# A nanobody on the loops of a DUF2087 domain

An isoleucine in a surface loop of the target, a DUF2087 domain-containing protein from a Gammaproteobacteria bacterium, lies among several residues of the starting nanobody. Around it are further loop residues, a helix rich in acidic side chains and an arginine on a strand.

Target sequence: MDRTATEGILRRLLKGGRMRRLPRSRKDTEVFLAIAALSFHPRGILAEADINEHLTEWLEPFASIDHVTLRRCLVDHGMLLRDAAGNNYRANQAVISKAIEPDVRSLLPGDILDALERERAERKRATGQAERDVS

Starting nanobody: QVQLQESGGGLVQAGGSLRLSCAASGSISRISSMGWYRQAPGKQRELVAAINSDGSTDYANSVKGRFTISRDNAANTVYLQMNSLKPEDTAVYYCNVLVRVRRRGFEEYWGQGTQVTVSS

Predicted complex (target, then binder):
């Protein structure tokens, strides 16, 4: 999925403000999880504490989603790989790359939320002007 | 920023041993992952071994049982003990460090590379 289409999905998910839960549709969930996974570096291995800290910080600008729930969904969908011992995580670049283009990394959900709030304010001003002109 | 200083490469006969080290300095408060990659001529760079912040390790199948990665957190240094070296281990070995940066995710740093040559 290219950057423009991915931005469109994020705008729809955020049109009602901060996300309080994961998306309901399978397609939107896979796209969202891929975006979250893309925020990890493609190399190295990470302890669970590092995953938890990163996801907590990554979610903060735009969502009230439980980071443990997100981490588990990332593993369940194959976006994060957890080793057999359960102590190491890494991003699954093969799965992530099939879902979204790498330039999606520049799409920050918090910036999209801010843009939507600005656009809503501008539409409200324009609508108020149009009503005055008709009446 | 982070600076990496690698040492320990060289020429060794098959069956021999080498120990690589890589010391990180600078803005290093949150090193999440340290490791070694290698690249032989005409091949892609590949993971050799990595160690995470809690000391858990991952090894390429081709080096399991022969190589041991370890980490000195007080010195911010990673070591690769390479035993039972084979000519196919001949490559440039690169230190790799991931630093967690609050709100920005992870920043990656590479060493300059050190040549390991294993003669038959």

Numbering is sequential along each chain, with no antibody scheme applied. All structures and binding effects here are computed estimates that only experiments could confirm. Each round makes one change to the working design, the best-ranked sequence so far.

## CDR3 and the loop before I45

The first round makes N96->H in the binder's CDR3, where the asparagine has no steady contact with the target. The prediction for N96->H is an improvement on the starting design. The histidine packs against target R43, already met by binder Y37 and W110. Its ring probably offers the arginine a surface that asparagine could not. H96 is carried forward.

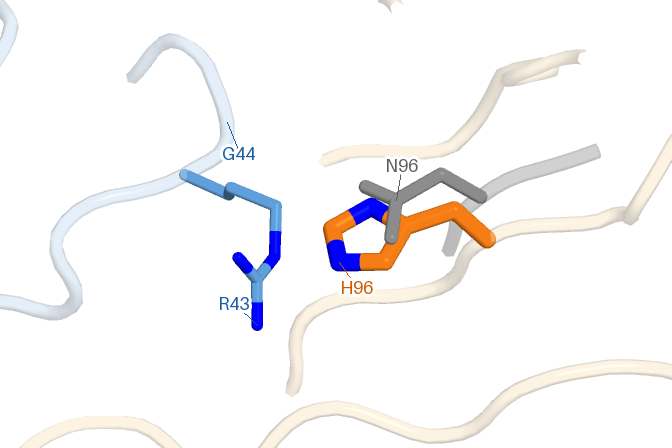
N96->H near target R43 and G44, with the old side chain in gray, the new one in orange and target residues in blue. Here and below, any dashes link polar atoms that lie close in one sampled model; the discussion ignores those that don't recur across predictions.

Binder R103 lies against target E57 and P61 and forms a salt bridge with E60. For R103->V, the model expects binding to hold. Valine keeps only the P61 contact, suggesting that the charge pair adds little. The working design retains R103.

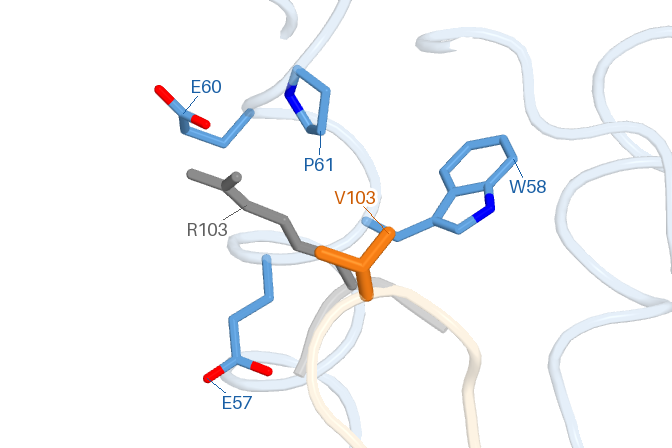
R103->V beside target E57, W58, E60 and P61.

Binder L98 rests on target H41. If L98->N is introduced, the predicted verdict is impairment. Asparagine instead touches P42 and hydrogen-bonds to the R43 backbone. Binder F106 gains contacts, but N52 loses its bond to target N87, and D54 leaves target A47. The new polar bond apparently cannot repay the lost packing and the disturbance in CDR2, so L98 stays.

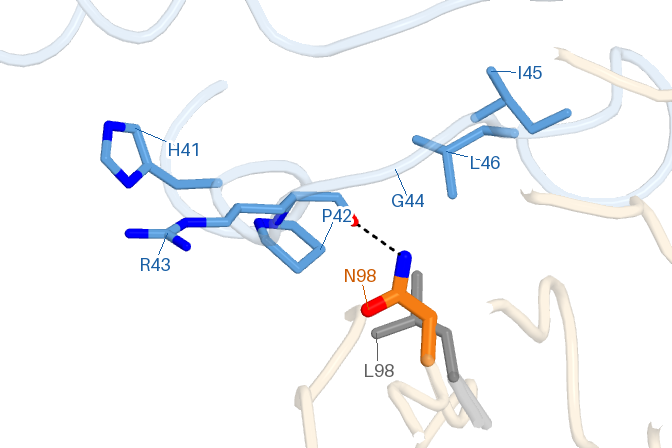
L98->N along target residues H41 to L46.

## Around I45 and L46

Next comes S33->A in CDR1, where the serine only grazes target G44 and I45 in the current model. The variant's predicted affinity is maintained. Alanine still brushes I45, so the hydroxyl seems dispensable. The change is not adopted.

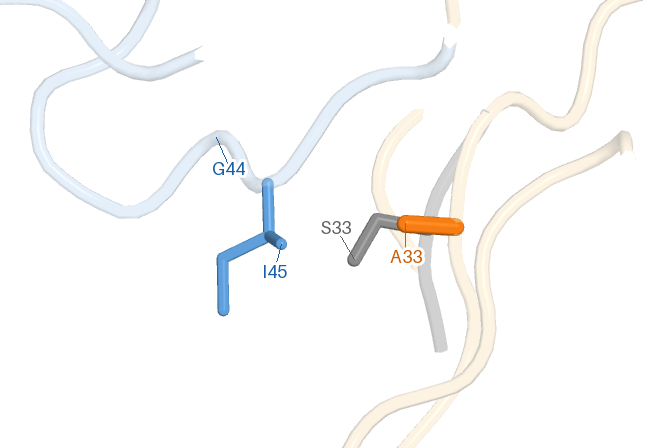
S33->A beside target G44 and I45.

L98->I replaces the binder leucine on target H41 with its isomer. In terms of predicted binding, this is a step backward. Isoleucine packs on G44 and L46 instead. Binder F106 again gains contacts, while N52 and T57 lose their hydrogen bonds to target N87 and N88. Both replacements give up H41 and loosen CDR2, which suggests that leucine's shape matters beyond its hydrophobicity. L98 remains.

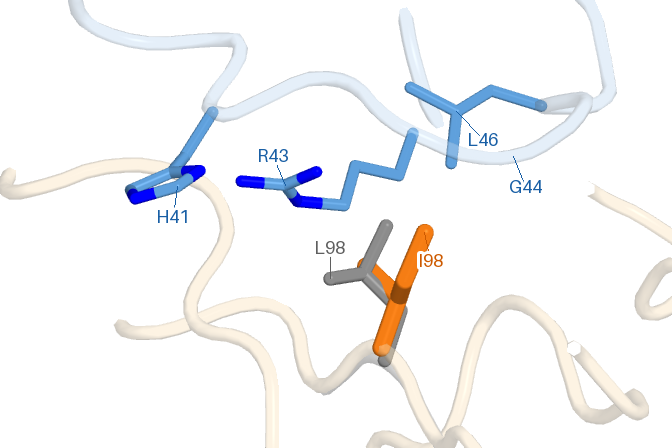
L98->I among target H41, R43, G44 and L46.

## CDR2 at N87 and N88

Binder S56 makes only glancing contact with target I45, N87 and N88. S56->G is modelled as an improvement on the working design. Glycine remains just within reach of I45 and N88, so the contacts do not explain the gain. Its backbone freedom may ease the CDR2 turn. G56 joins H96 in the working design.

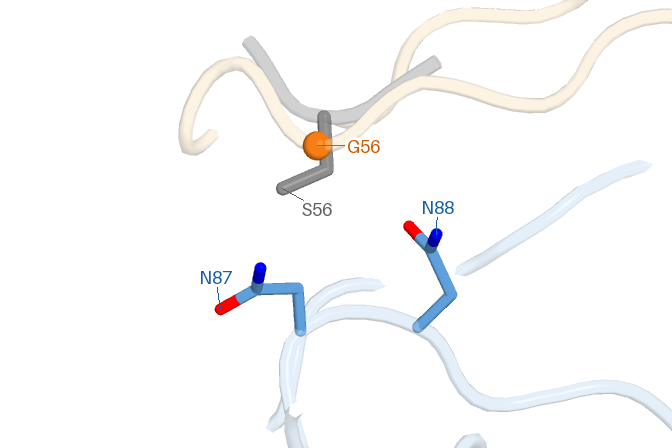
S56->G near target N87 and N88.

## The acidic helix

Binder R100 packs on target E53 and H54 and forms salt bridges with E53 and E57. For R100->H, the model expects binding to stay level. Histidine keeps the packing and hydrogen-bonds to H54, with small rearrangements elsewhere, but the salt bridges disappear. Such pairs may be worth little when water competes for the charges. R100 is kept.

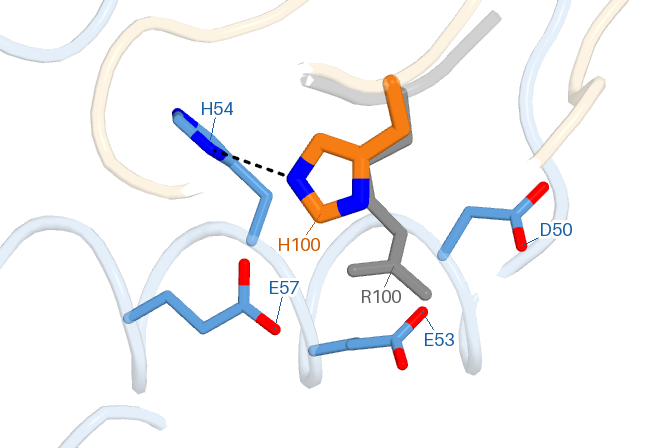
R100->H facing target D50, E53, H54 and E57.

## The rim of I45

Binder A50 sits against target I45. With A50->F, the computed verdict is no change. The ring extends the contact to R43 and G44, so there appears to be room here, but no reward for filling it. A50 stays.

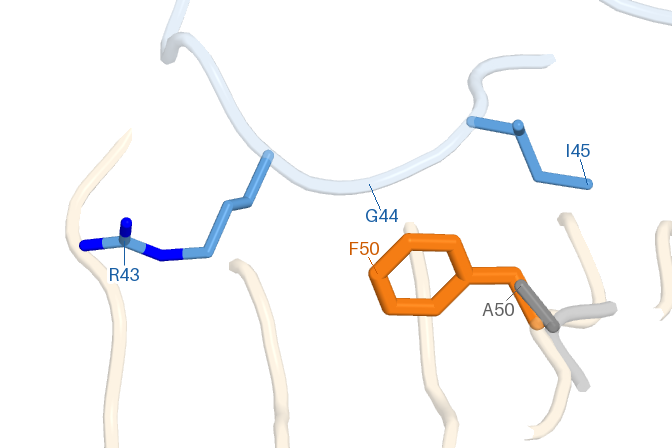
A50->F over target R43, G44 and I45.

I51->L alters a binder residue that scarcely reaches target I45. The variant's affinity is predicted to be maintained. Leucine is equally remote, so the target probably senses little difference, and I51 remains.

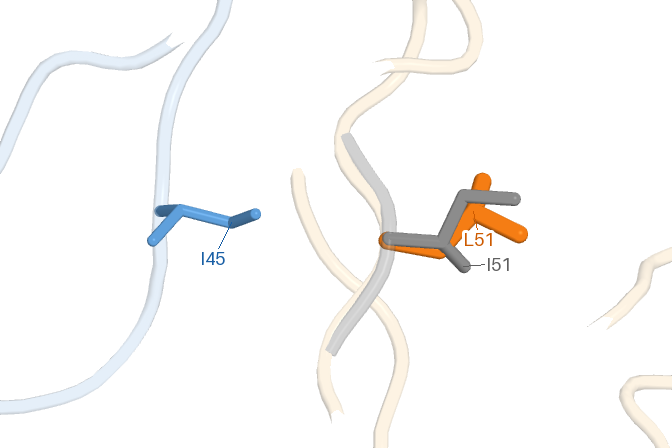
I51->L near target I45.

S33->T returns to the binder serine, which in the current model hydrogen-bonds to the backbone of target I45. In terms of expected binding, it is neither a gain nor a loss. Threonine preserves the bond and adds packing on I45, and CDR3 picks up contacts elsewhere. Like alanine, it seems small enough to fit. S33 is retained.

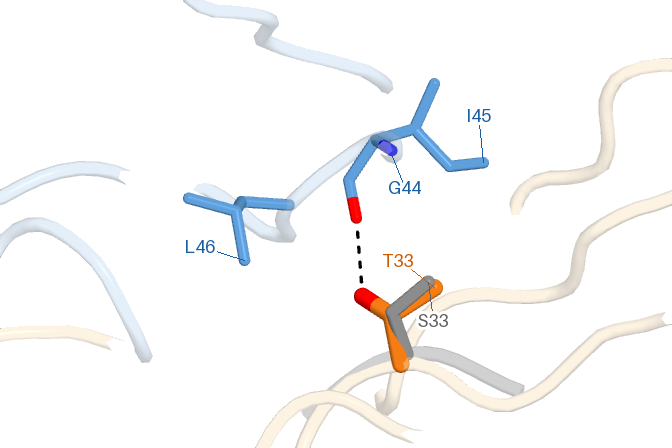
S33->T against target G44, I45 and L46.

## Charge pairs at R90 and E60

Binder D58 forms a salt bridge with target R90. D58->E is predicted to bring no change from the working design. Glutamate keeps the bridge and also touches I45, so either length of acid appears to serve. D58 stays.

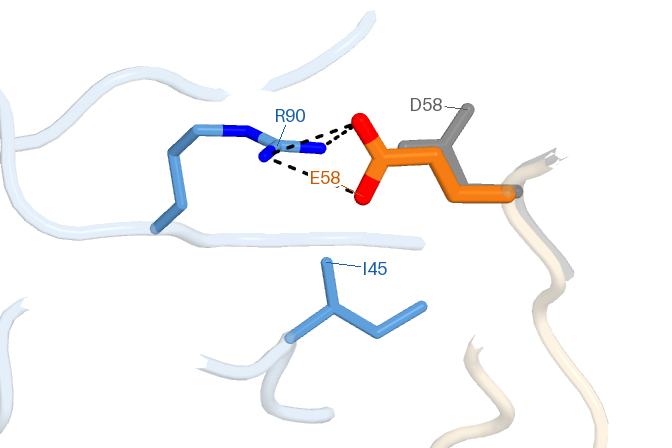
D58->E with target I45 and R90.

R103->G removes the binder side chain that meets target E57, E60 and P61. The model expects binding to hold. Glycine merely skims E57 and W58. Together with the valine result, this implies that position 103 contributes little. The change is set aside.

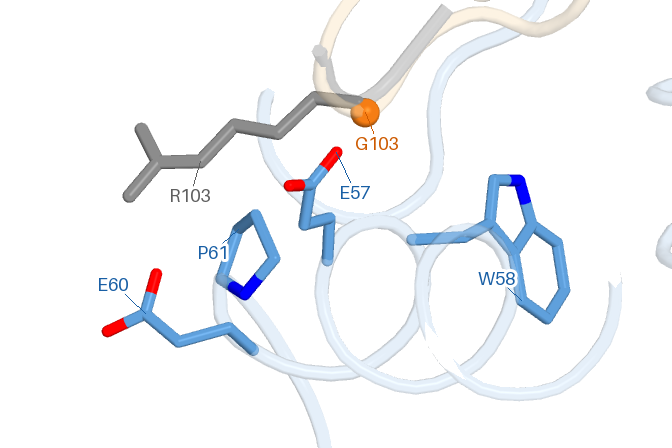
R103->G beside target E57, W58, E60 and P61.

## CDR1 and CDR2 against I45

Binder S33 is hydrogen-bonded to the target's I45 backbone. If S33->R is introduced, the predicted verdict is severe impairment. Arginine packs on I45, but the bond is gone, binder A50 and N52 lose their packing on I45, and S32 parts from target D50. Since alanine is tolerated without that bond, the likelier cause is a long, charged side chain displacing its neighbors. S33 stays.

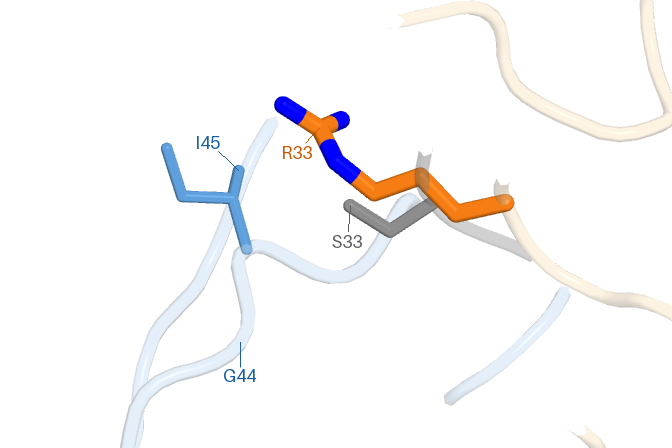
S33->R at target G44 and I45.

I51->V shortens the binder isoleucine at the fringe of target I45. The variant's computed affinity is unchanged. Valine makes the same faint contact as leucine did, consistent with a minor role in recognition. I51 is kept.

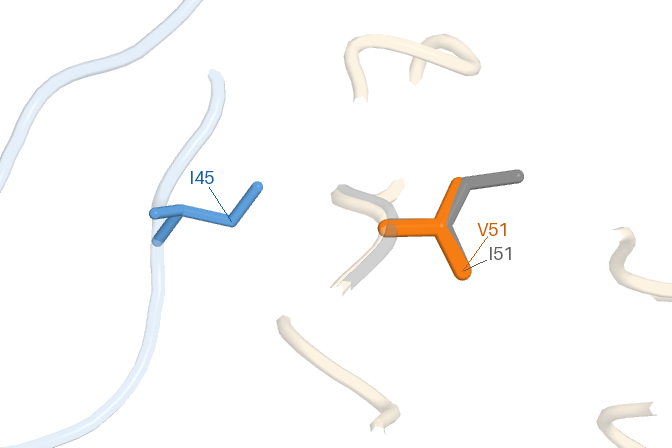
I51->V near target I45.

## The edge of CDR3

Binder R104 has only fleeting contact with target S39 and H54. In terms of modelled binding, R104->Q is neither better nor worse. Glutamine is just as loosely engaged, and the charge seems unnecessary. The working design keeps R104.

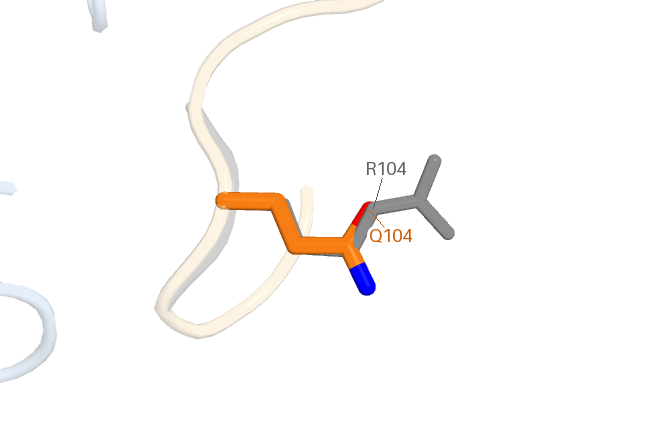
R104->Q, with no target residue close enough to be drawn.

## Between the target's loops

Binder N52 packs on target I45, L46 and A47 and hydrogen-bonds to N88 and the backbone of N87. N52->Y is predicted to be a large regression from the working design. Tyrosine retains only the I45 contact. Binder L98 gains L46, but S32, S33 and Y37 lose their holds on target D50, I45 and R43. The compact amide probably links the two loops in a space that cannot take a ring. N52 stays.

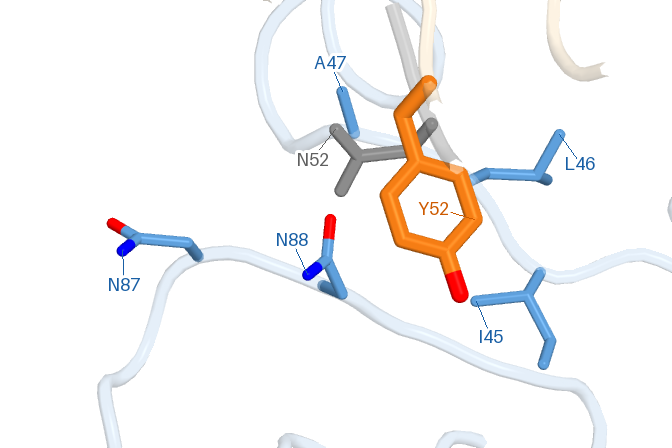
N52->Y among target I45, L46, A47, N87 and N88.

## From the helix to the I45 backbone

R100->G strips away the binder side chain that engages target E53, H54 and E57. The model expects binding to hold steady. Glycine has no lasting target contact, though binder S33 now packs on target G44. As with histidine, the lost salt bridges appear to cost little. R100 remains.

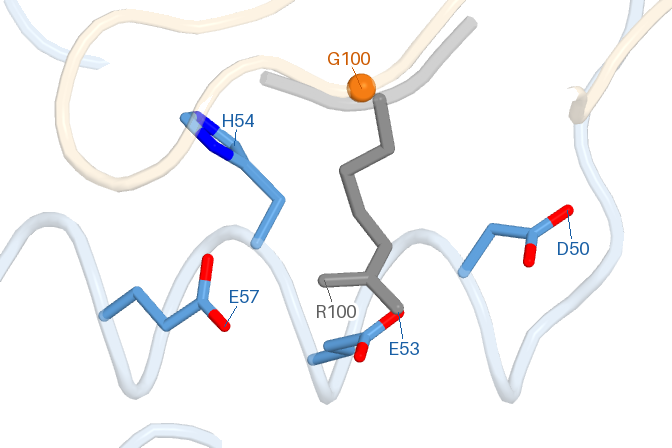
R100->G facing target D50, E53, H54 and E57.

S33->Y puts a ring in place of the binder serine bonded to the target's I45 backbone. The predicted verdict is impairment. Tyrosine packs on G44 and I45 without the hydrogen bond. With alanine and threonine tolerated, and arginine and tyrosine penalized, size is the simplest explanation. S33 is retained.

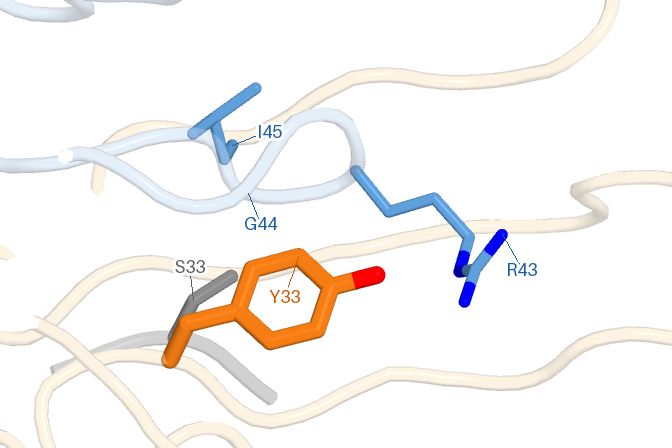
S33->Y beside target R43, G44 and I45.

## What the site asks of a binder

The best design carries N96->H and S56->G. It is predicted to bind better than the starting nanobody, and its interface is modelled with confidence.

Final nanobody: QVQLQESGGGLVQAGGSLRLSCAASGSISRISSMGWYRQAPGKQRELVAAINSDGGTDYANSVKGRFTISRDNAANTVYLQMNSLKPEDTAVYYCHVLVRVRRRGFEEYWGQGTQVTVSS

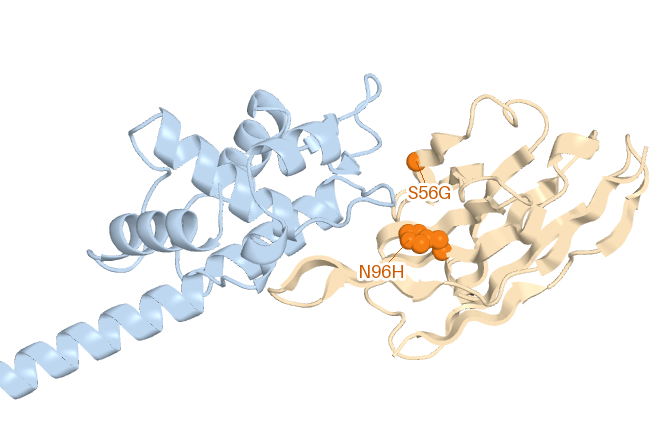
The final complex, with the target in pale blue, the binder in pale orange and the changed side chains as orange spheres.

The predictions favor a close fit along the target loop from H41 to A47. On the binder, that means a small residue at 33 beside I45, asparagine at 52 reaching across to N87 and N88, leucine at 98 on H41, and histidine at 96 against R43. Glycine is preferred to serine at 56, for reasons the contacts leave open. Either acid at 58 can pair with target R90.

The models are indifferent to the changes tried at binder positions 50, 51, 100, 103 and 104. Salt bridges from R100 or R103 to the acidic helix can be given up, although removing both together is untested. What the predictions argue against is bulk at 33, a large ring at 52, and replacements at 98 that abandon H41, even when they make new contacts of their own.